Designing a minibinder against an HTH arsR-type domain-containing protein

The target is an HTH arsR-type domain-containing protein from Candidatus Taylorbacteria.

Target sequence: MLRKYRNMLKQSHILKIKKSISRERPDLSDTFSVLGDKTRYKIIELLSRNKTLCVSDLSAILDVSMSCISQHLRILEMSGLVKSNRQGQSICYSYTNTDPKINAIVDLIFY

Starting binder sequence: GFEEKLSAPLAAAKFILKKFDERSERKIKEAGNPSIELLEDIARKKARLKQLIQEIGEELIEKHQ

Computed backbone of the complex, before any changes:
Amino acid sequence: MLRKYRNMLKQSHILKIKKSISRERPDLSDTFSVLGDKTRYKIIELLSRNKTLCVSDLSAILDVSMSCISQHLRILEMSGLVKSNRQGQSICYSYTNTDPKINAIVDLIFY
Amino acid sequence: GFEEKLSAPLAAAKFILKKFDERSERKIKEAGNPSIELLEDIARKKARLKQLIQEIGEELIEKHQ
Repeated sequence: MLRKYRNMLKQSHILKIKKSISRERPDLSDTFSVLGDKTRYKIIELLSRNKTLCVSDLSAILDVSMSCISQHLRILEMSGLVKSNRQGQSICYSYTNTDPKINAIVDLIFY
Repeated sequence: GFEEKLSAPLAAAKFILKKFDERSERKIKEAGNPSIELLEDIARKKARLKQLIQEIGEELIEKHQ
């Protein structure tokens, strides 16, 4: 299998593909890895249907510790998929999507 | 190894595809008598998703050669 993939990409097309990818597209593998987690998938699904949810809301809905939810939300925030809003003593999150290519991928995954 | 570098994104892609199929099945069930347009839209979306997964595989091979 690995030799087969390598042979497919040894042709002069490899350089052309790399140039096209680096200029036009965010890292697809990172996006899929972020969204391909059971908990992060559910968080984005919930935030796409609700304007804002706080860490405590997500913890209660998903039956996952607040510490675990916060860790997943930080990963999502670092990926540009959510943003935090402070509401008094609570930290709350909204779905955000400023990159059109990422937005199209998310719309496809969660259609 | 190289296979280990591919395994996490491949697992994520498999999870996403499974969830896509589950969502598609729900939409068909909720329609009761799904239209040709609904079935064609689902097929187009699935083909696009599979294309993205293939691009991920090519991207990972390029990064880790």

All structures and binding effects described here are predictions from a model, not experimental findings.

In trial 1, the F2H/E59D variant shows essentially unchanged predicted binding. Binder position 2 makes no steady contact with either side chain. On the binder's second helix, Glu59 lies near the like-charged target Asp27, whereas the shorter Asp59 forms a salt bridge with target Arg25. The pairing looks more favorable but brings no clear gain, and the starting design remains the parent sequence.

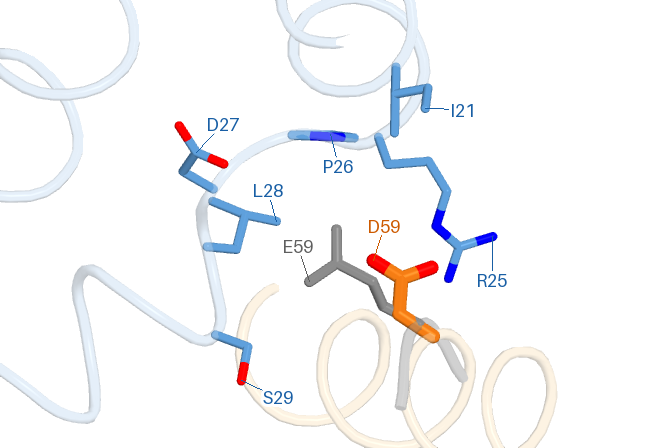
E59D near target Arg25 and Asp27, with the old side chain in gray, the new one in orange and target residues in blue. Dashes in these pictures mark polar contacts in a single prediction; the discussion ignores those that don't recur across predictions.

As long as L52V is included, as in trial 2, the binder is predicted to track the parent sequence closely. Leu52, on the second helix, rests against target Leu28 and Phe32, and valine against Phe32 and Ile105. One hydrophobic contact apparently substitutes for another. Leucine stays.

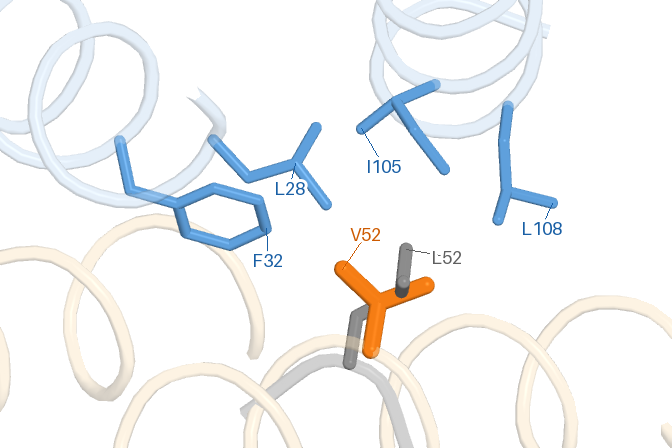
L52V with target Leu28, Phe32, Ile105 and Leu108.

Binding-wise, the E58Q/K63R variant of trial 3 is modelled as about the same. Binder position 58 has no lasting contact either way, and Arg63 keeps the salt bridge that Lys63 makes with target Asp27, as suits an exchange of positive side chains. Neither substitution is kept.

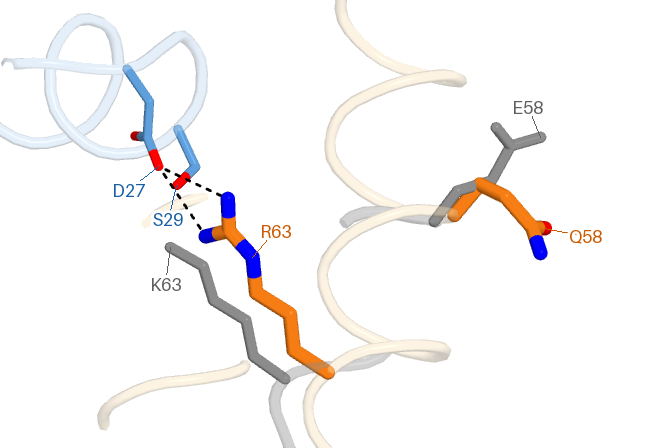
E58Q/K63R with target Asp27 and Ser29.

In trial 4, the K19F/L52F/E62V variant shows reduced predicted binding. Binder Phe19 lies against target Tyr41, as the lysine does, and position 62 stays out of contact. Phe52 leaves target Phe32 and reaches Lys101, Ile105 and Leu108, while binder Leu49 loses Leu108. The bulky ring may disturb its neighbors, but no single substitution can be blamed. The set is discarded.

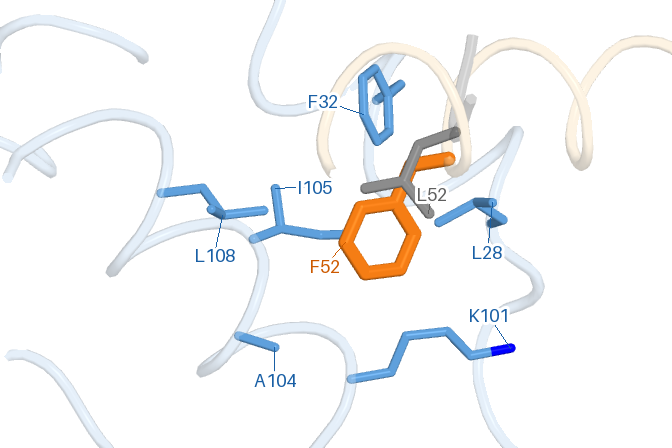
L52F with target Leu28, Phe32, Lys101, Ile105 and Leu108.

With L52H, in trial 5, the binder is expected to outbind the parent sequence. Histidine sits against target Ala104 and Ile105 instead of Leu28 and Phe32. The binder's first helix shifts too: Ala12 trades target Gly36 for Phe32 and Ser33, and Phe20 gains Leu108, although Arg23 loses its hydrogen bond to Tyr41. The benefit may come from this reseating more than from histidine's own chemistry. L52H enters the parent sequence.

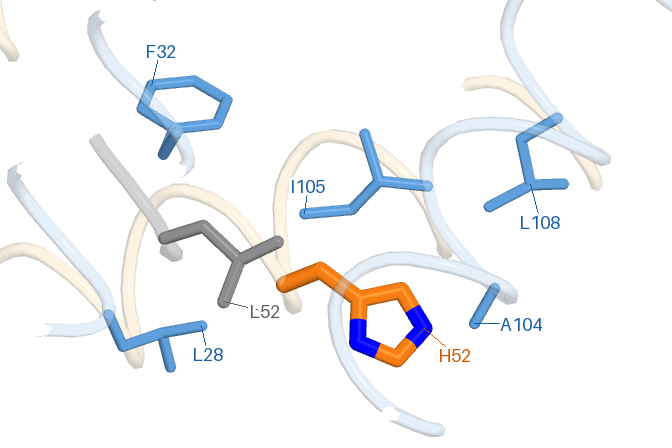
L52H with target Leu28, Phe32, Ala104 and Ile105.

Binding-wise, the K63Y variant of trial 6 is predicted to be impaired. Binder Lys63 now only grazes target Asp27, and tyrosine finds no steady partner. A positive charge near that aspartate may help even without close contact, which would fit the earlier tolerance of arginine. Lysine is retained.

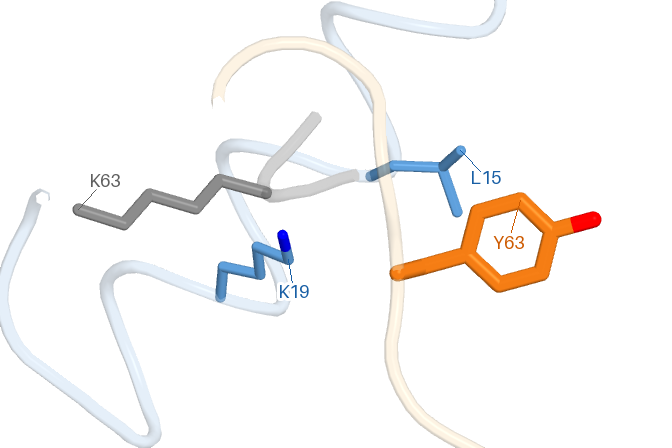
K63Y with target Leu15 and Lys19, the old binder laid onto the new pose.

In trial 7, the A13V/K45Q variant shows greatly reduced predicted binding, and the model cannot place it reliably on the target. In the parent sequence, binder Ala13 touches target Phe32, and binder Lys45 lies along Leu108 and Tyr111. A branched valine may crowd the first site, or glutamine may cover the second less well than lysine's long chain. Both are dropped.

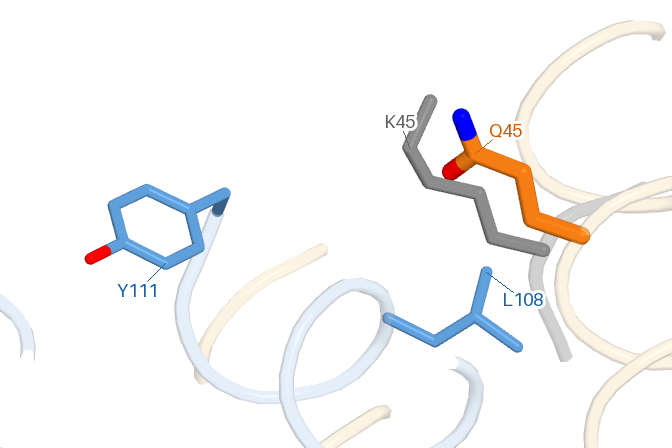
K45Q with target Leu108 and Tyr111.

Carrying E59R, the binder of trial 8 is expected to underperform the parent sequence by a wide margin. Binder Glu59, which now forms a salt bridge with target Lys101, becomes a positive residue close to target Arg25. Lost attraction and new repulsion plausibly combine, consistent with aspartate being tolerated here earlier. Glutamate stays.

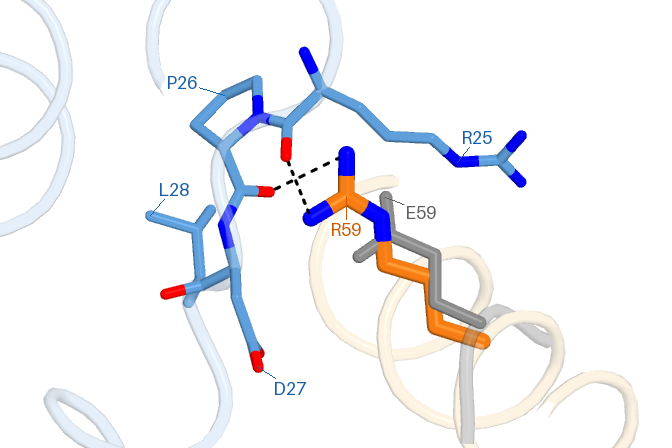
E59R with target Arg25, Pro26 and Asp27, the old binder laid onto the new pose.

Binding-wise, the A12G/R23L/K45W variant of trial 9 is severely impaired in the prediction, and no dependable bound arrangement emerges. In the parent sequence, binder Arg23 pairs with target Glu45, hydrogen bonds to the Ile109 backbone and lies against Phe110 and Tyr111. Leucine cannot supply those polar interactions. Glycine also removes the methyl group facing target Phe32 and Ser33, and tryptophan adds bulk by Leu108 and Tyr111. Any of these could be responsible, and none is kept.

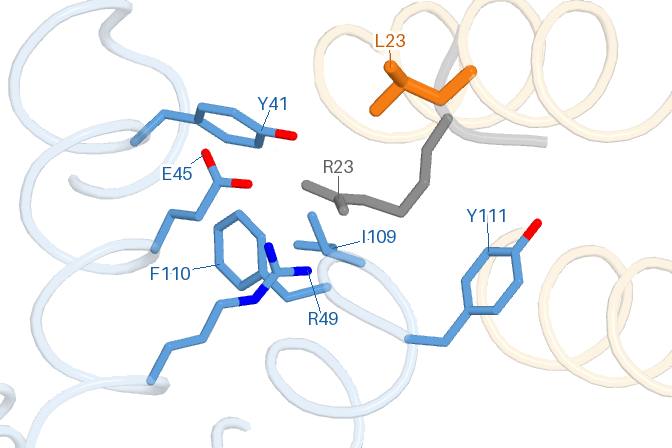
R23L with target Glu45, Ile109, Phe110 and Tyr111, the variant laid onto the earlier design's pose.

In trial 10, the K19Q/F20M variant shows much weaker predicted binding. Binder Gln19 preserves the contact with target Tyr41. Phe20, however, rests on target Leu108 and Tyr111, while methionine merely brushes Leu108 and Ile109, and binder Ser24 and Lys27 lose Tyr111 as well. The flat aromatic ring probably organizes this region, though its replacement is not tested alone. The parent sequence stands.

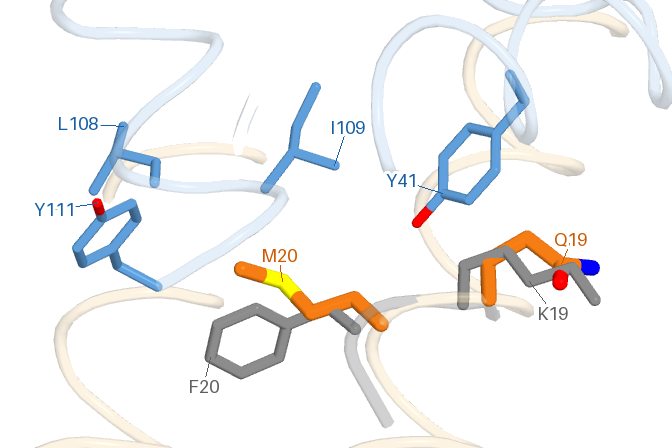
K19Q/F20M with target Tyr41, Leu108, Ile109 and Tyr111.

As long as S7K/P9F/A11K is included, as in trial 11, the binder is predicted to outbind the parent sequence. Positions 7 and 11 of the first helix have no steady target contact before or after. Pro9 touches target Ser29, whereas Phe9 lies against Phe32 and makes a backbone hydrogen bond to Ser33. Binder Lys5 gains a salt bridge with target Asp30, and Glu55 takes over from Glu59 in pairing with target Lys101. Aromatic packing and the removal of a helix-disrupting proline are plausible causes, but the lysines may contribute. All three substitutions are carried forward.

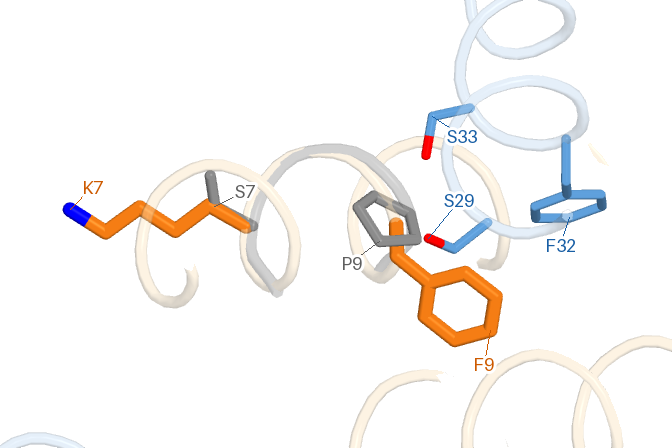
S7K/P9F with target Ser29, Phe32 and Ser33, the old binder laid onto the new pose.

Binding-wise, the F2D/K5N/E55Q variant of trial 12 is modelled as impaired. Binder position 2 remains out of contact. Asn5 gives up lysine's salt bridges to target Asp27 and Asp30, and Gln55 only skims target Lys101, which pairs with binder Glu59 again. The lost charge pairs are a likely explanation, though their effects cannot be separated. The set is not adopted.

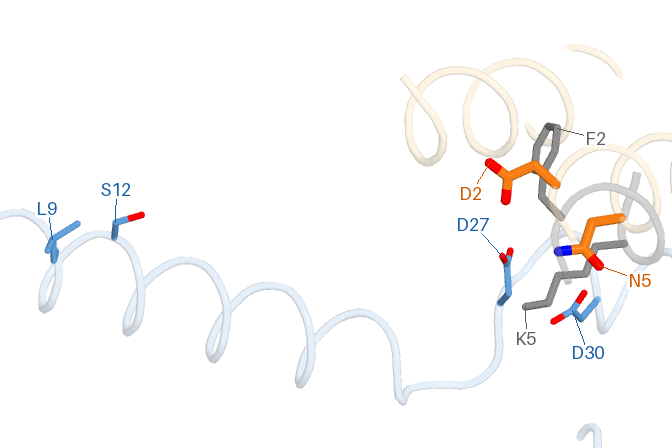
F2D/K5N with target Asp27 and Asp30.

In trial 13, the F15T variant shows reduced predicted binding. On the first helix, Phe15 spreads across target Gly36, Asp37, Lys38 and Tyr41. Threonine hardly reaches Gly36, and neighboring binder Ile16 loses target Ile109. A small polar side chain seems unable to cover this broad surface, so phenylalanine stays.

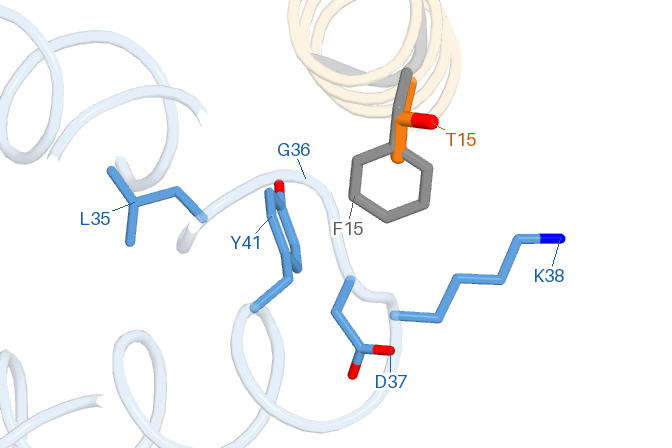
F15T with target Gly36, Asp37, Lys38 and Tyr41.

With A43E/H52L, in trial 14, the binder is expected to outbind the parent sequence. Binder position 43 makes no steady contact with either residue. Leu52 meets the same target residues as histidine, Lys101, Ala104 and Ile105, and binder Glu55 adds packing against Lys101. This restores the original leucine, but it no longer faces target Leu28 and Phe32. It may suit its new, largely nonpolar surroundings better than histidine, or Glu43 may help indirectly; the contacts do not decide. Both enter the parent sequence.

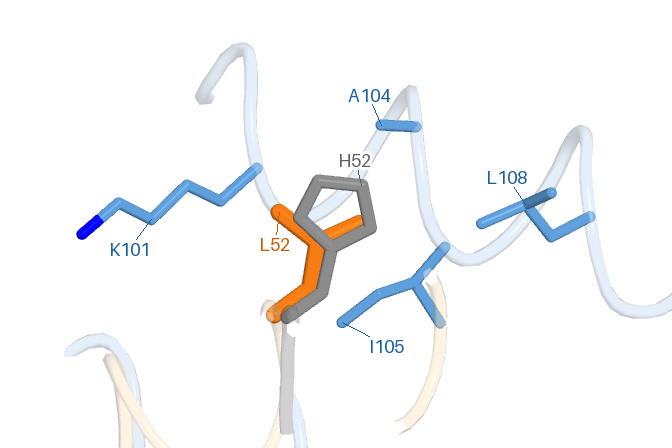
H52L with target Lys101, Ala104 and Ile105.

Binding-wise, the A13F/I42R/L49I variant of trial 15 is predicted to be impaired. Despite its size, binder Phe13 touches target Phe32 less than alanine does, and Arg42 loses isoleucine's slight contact with target Tyr111. Binder Ile49 meets target Leu108 in place of Ile105 and Ile109, and binder Phe20 loses Leu108 and Tyr111. Together the new shapes seem to loosen the hydrophobic fit. None is kept.

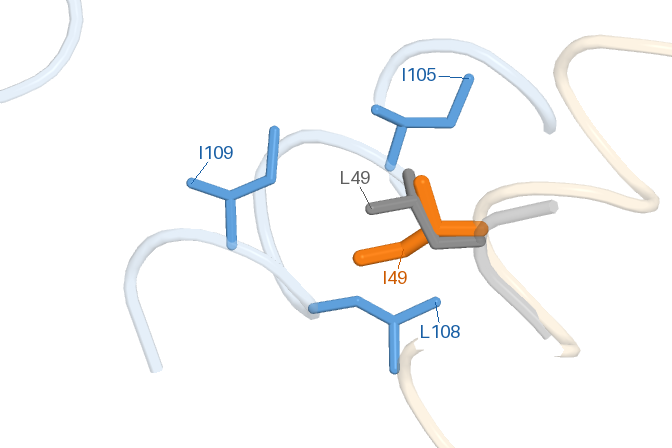
L49I with target Ile105, Leu108 and Ile109.

In trial 16, the K63R variant shows essentially unchanged predicted binding. Binder Lys63 only brushes target Arg25, Pro26 and Asp27. Arginine forms a salt bridge with Asp27 and hydrogen bonds to the backbone of target Ser22, Arg25 and Pro26. Added polar contacts at the edge of an interface may do little more than replace bonds to water. Lysine stays.

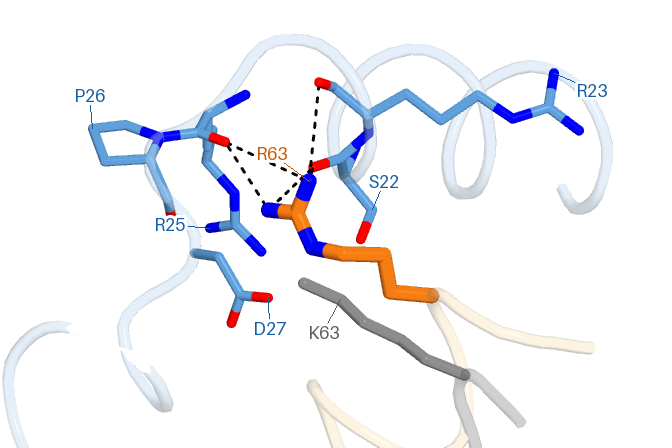
K63R with target Ser22, Arg25, Pro26 and Asp27.

The best design overall is that of trial 14, which differs from the start by S7K/P9F/A11K/A43E. It is predicted to bind far better, with a confidently modelled interface.

Final binder sequence: GFEEKLKAFLKAAKFILKKFDERSERKIKEAGNPSIELLEDIERKKARLKQLIQEIGEELIEKHQ

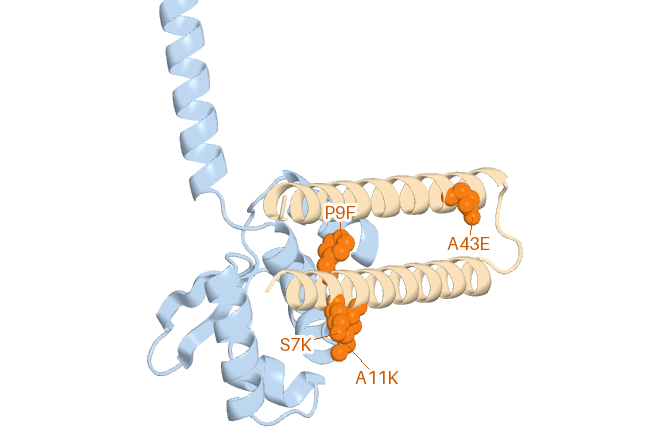
The whole final complex, with the target in pale blue, the binder in pale orange and side chains that differ from the start as orange spheres.

For this target, the predictions favor a close hydrophobic fit over Phe32, Ile105, Leu108, Ile109 and Tyr111. On the binder's first helix, that means aromatic residues at 9 and 20, small alanines at 12 and 13, and isoleucine at 16, with Phe15 covering the target from Gly36 to Tyr41. The second helix contributes Lys45, Leu49, Ile53 and Ile56, along with Leu52 seated against target Ala104 and Ile105. Of the residues named here, only positions 15 and 52 are tested singly, so the other preferences are less certain.

Around this core, the predictions favor complementary charges: binder Lys5 for target Asp27 and Asp30, binder Arg23 for target Glu45, and binder Glu55 for target Lys101, with an acidic residue at binder position 59 and lysine or arginine at 63. The clearest things to avoid are arginine at 59, a small polar residue at 15 and tyrosine at 63. Variants that enlarge Ala13 or replace Phe20, Arg23 or Lys45 also fare poorly in the predictions, though always alongside other substitutions.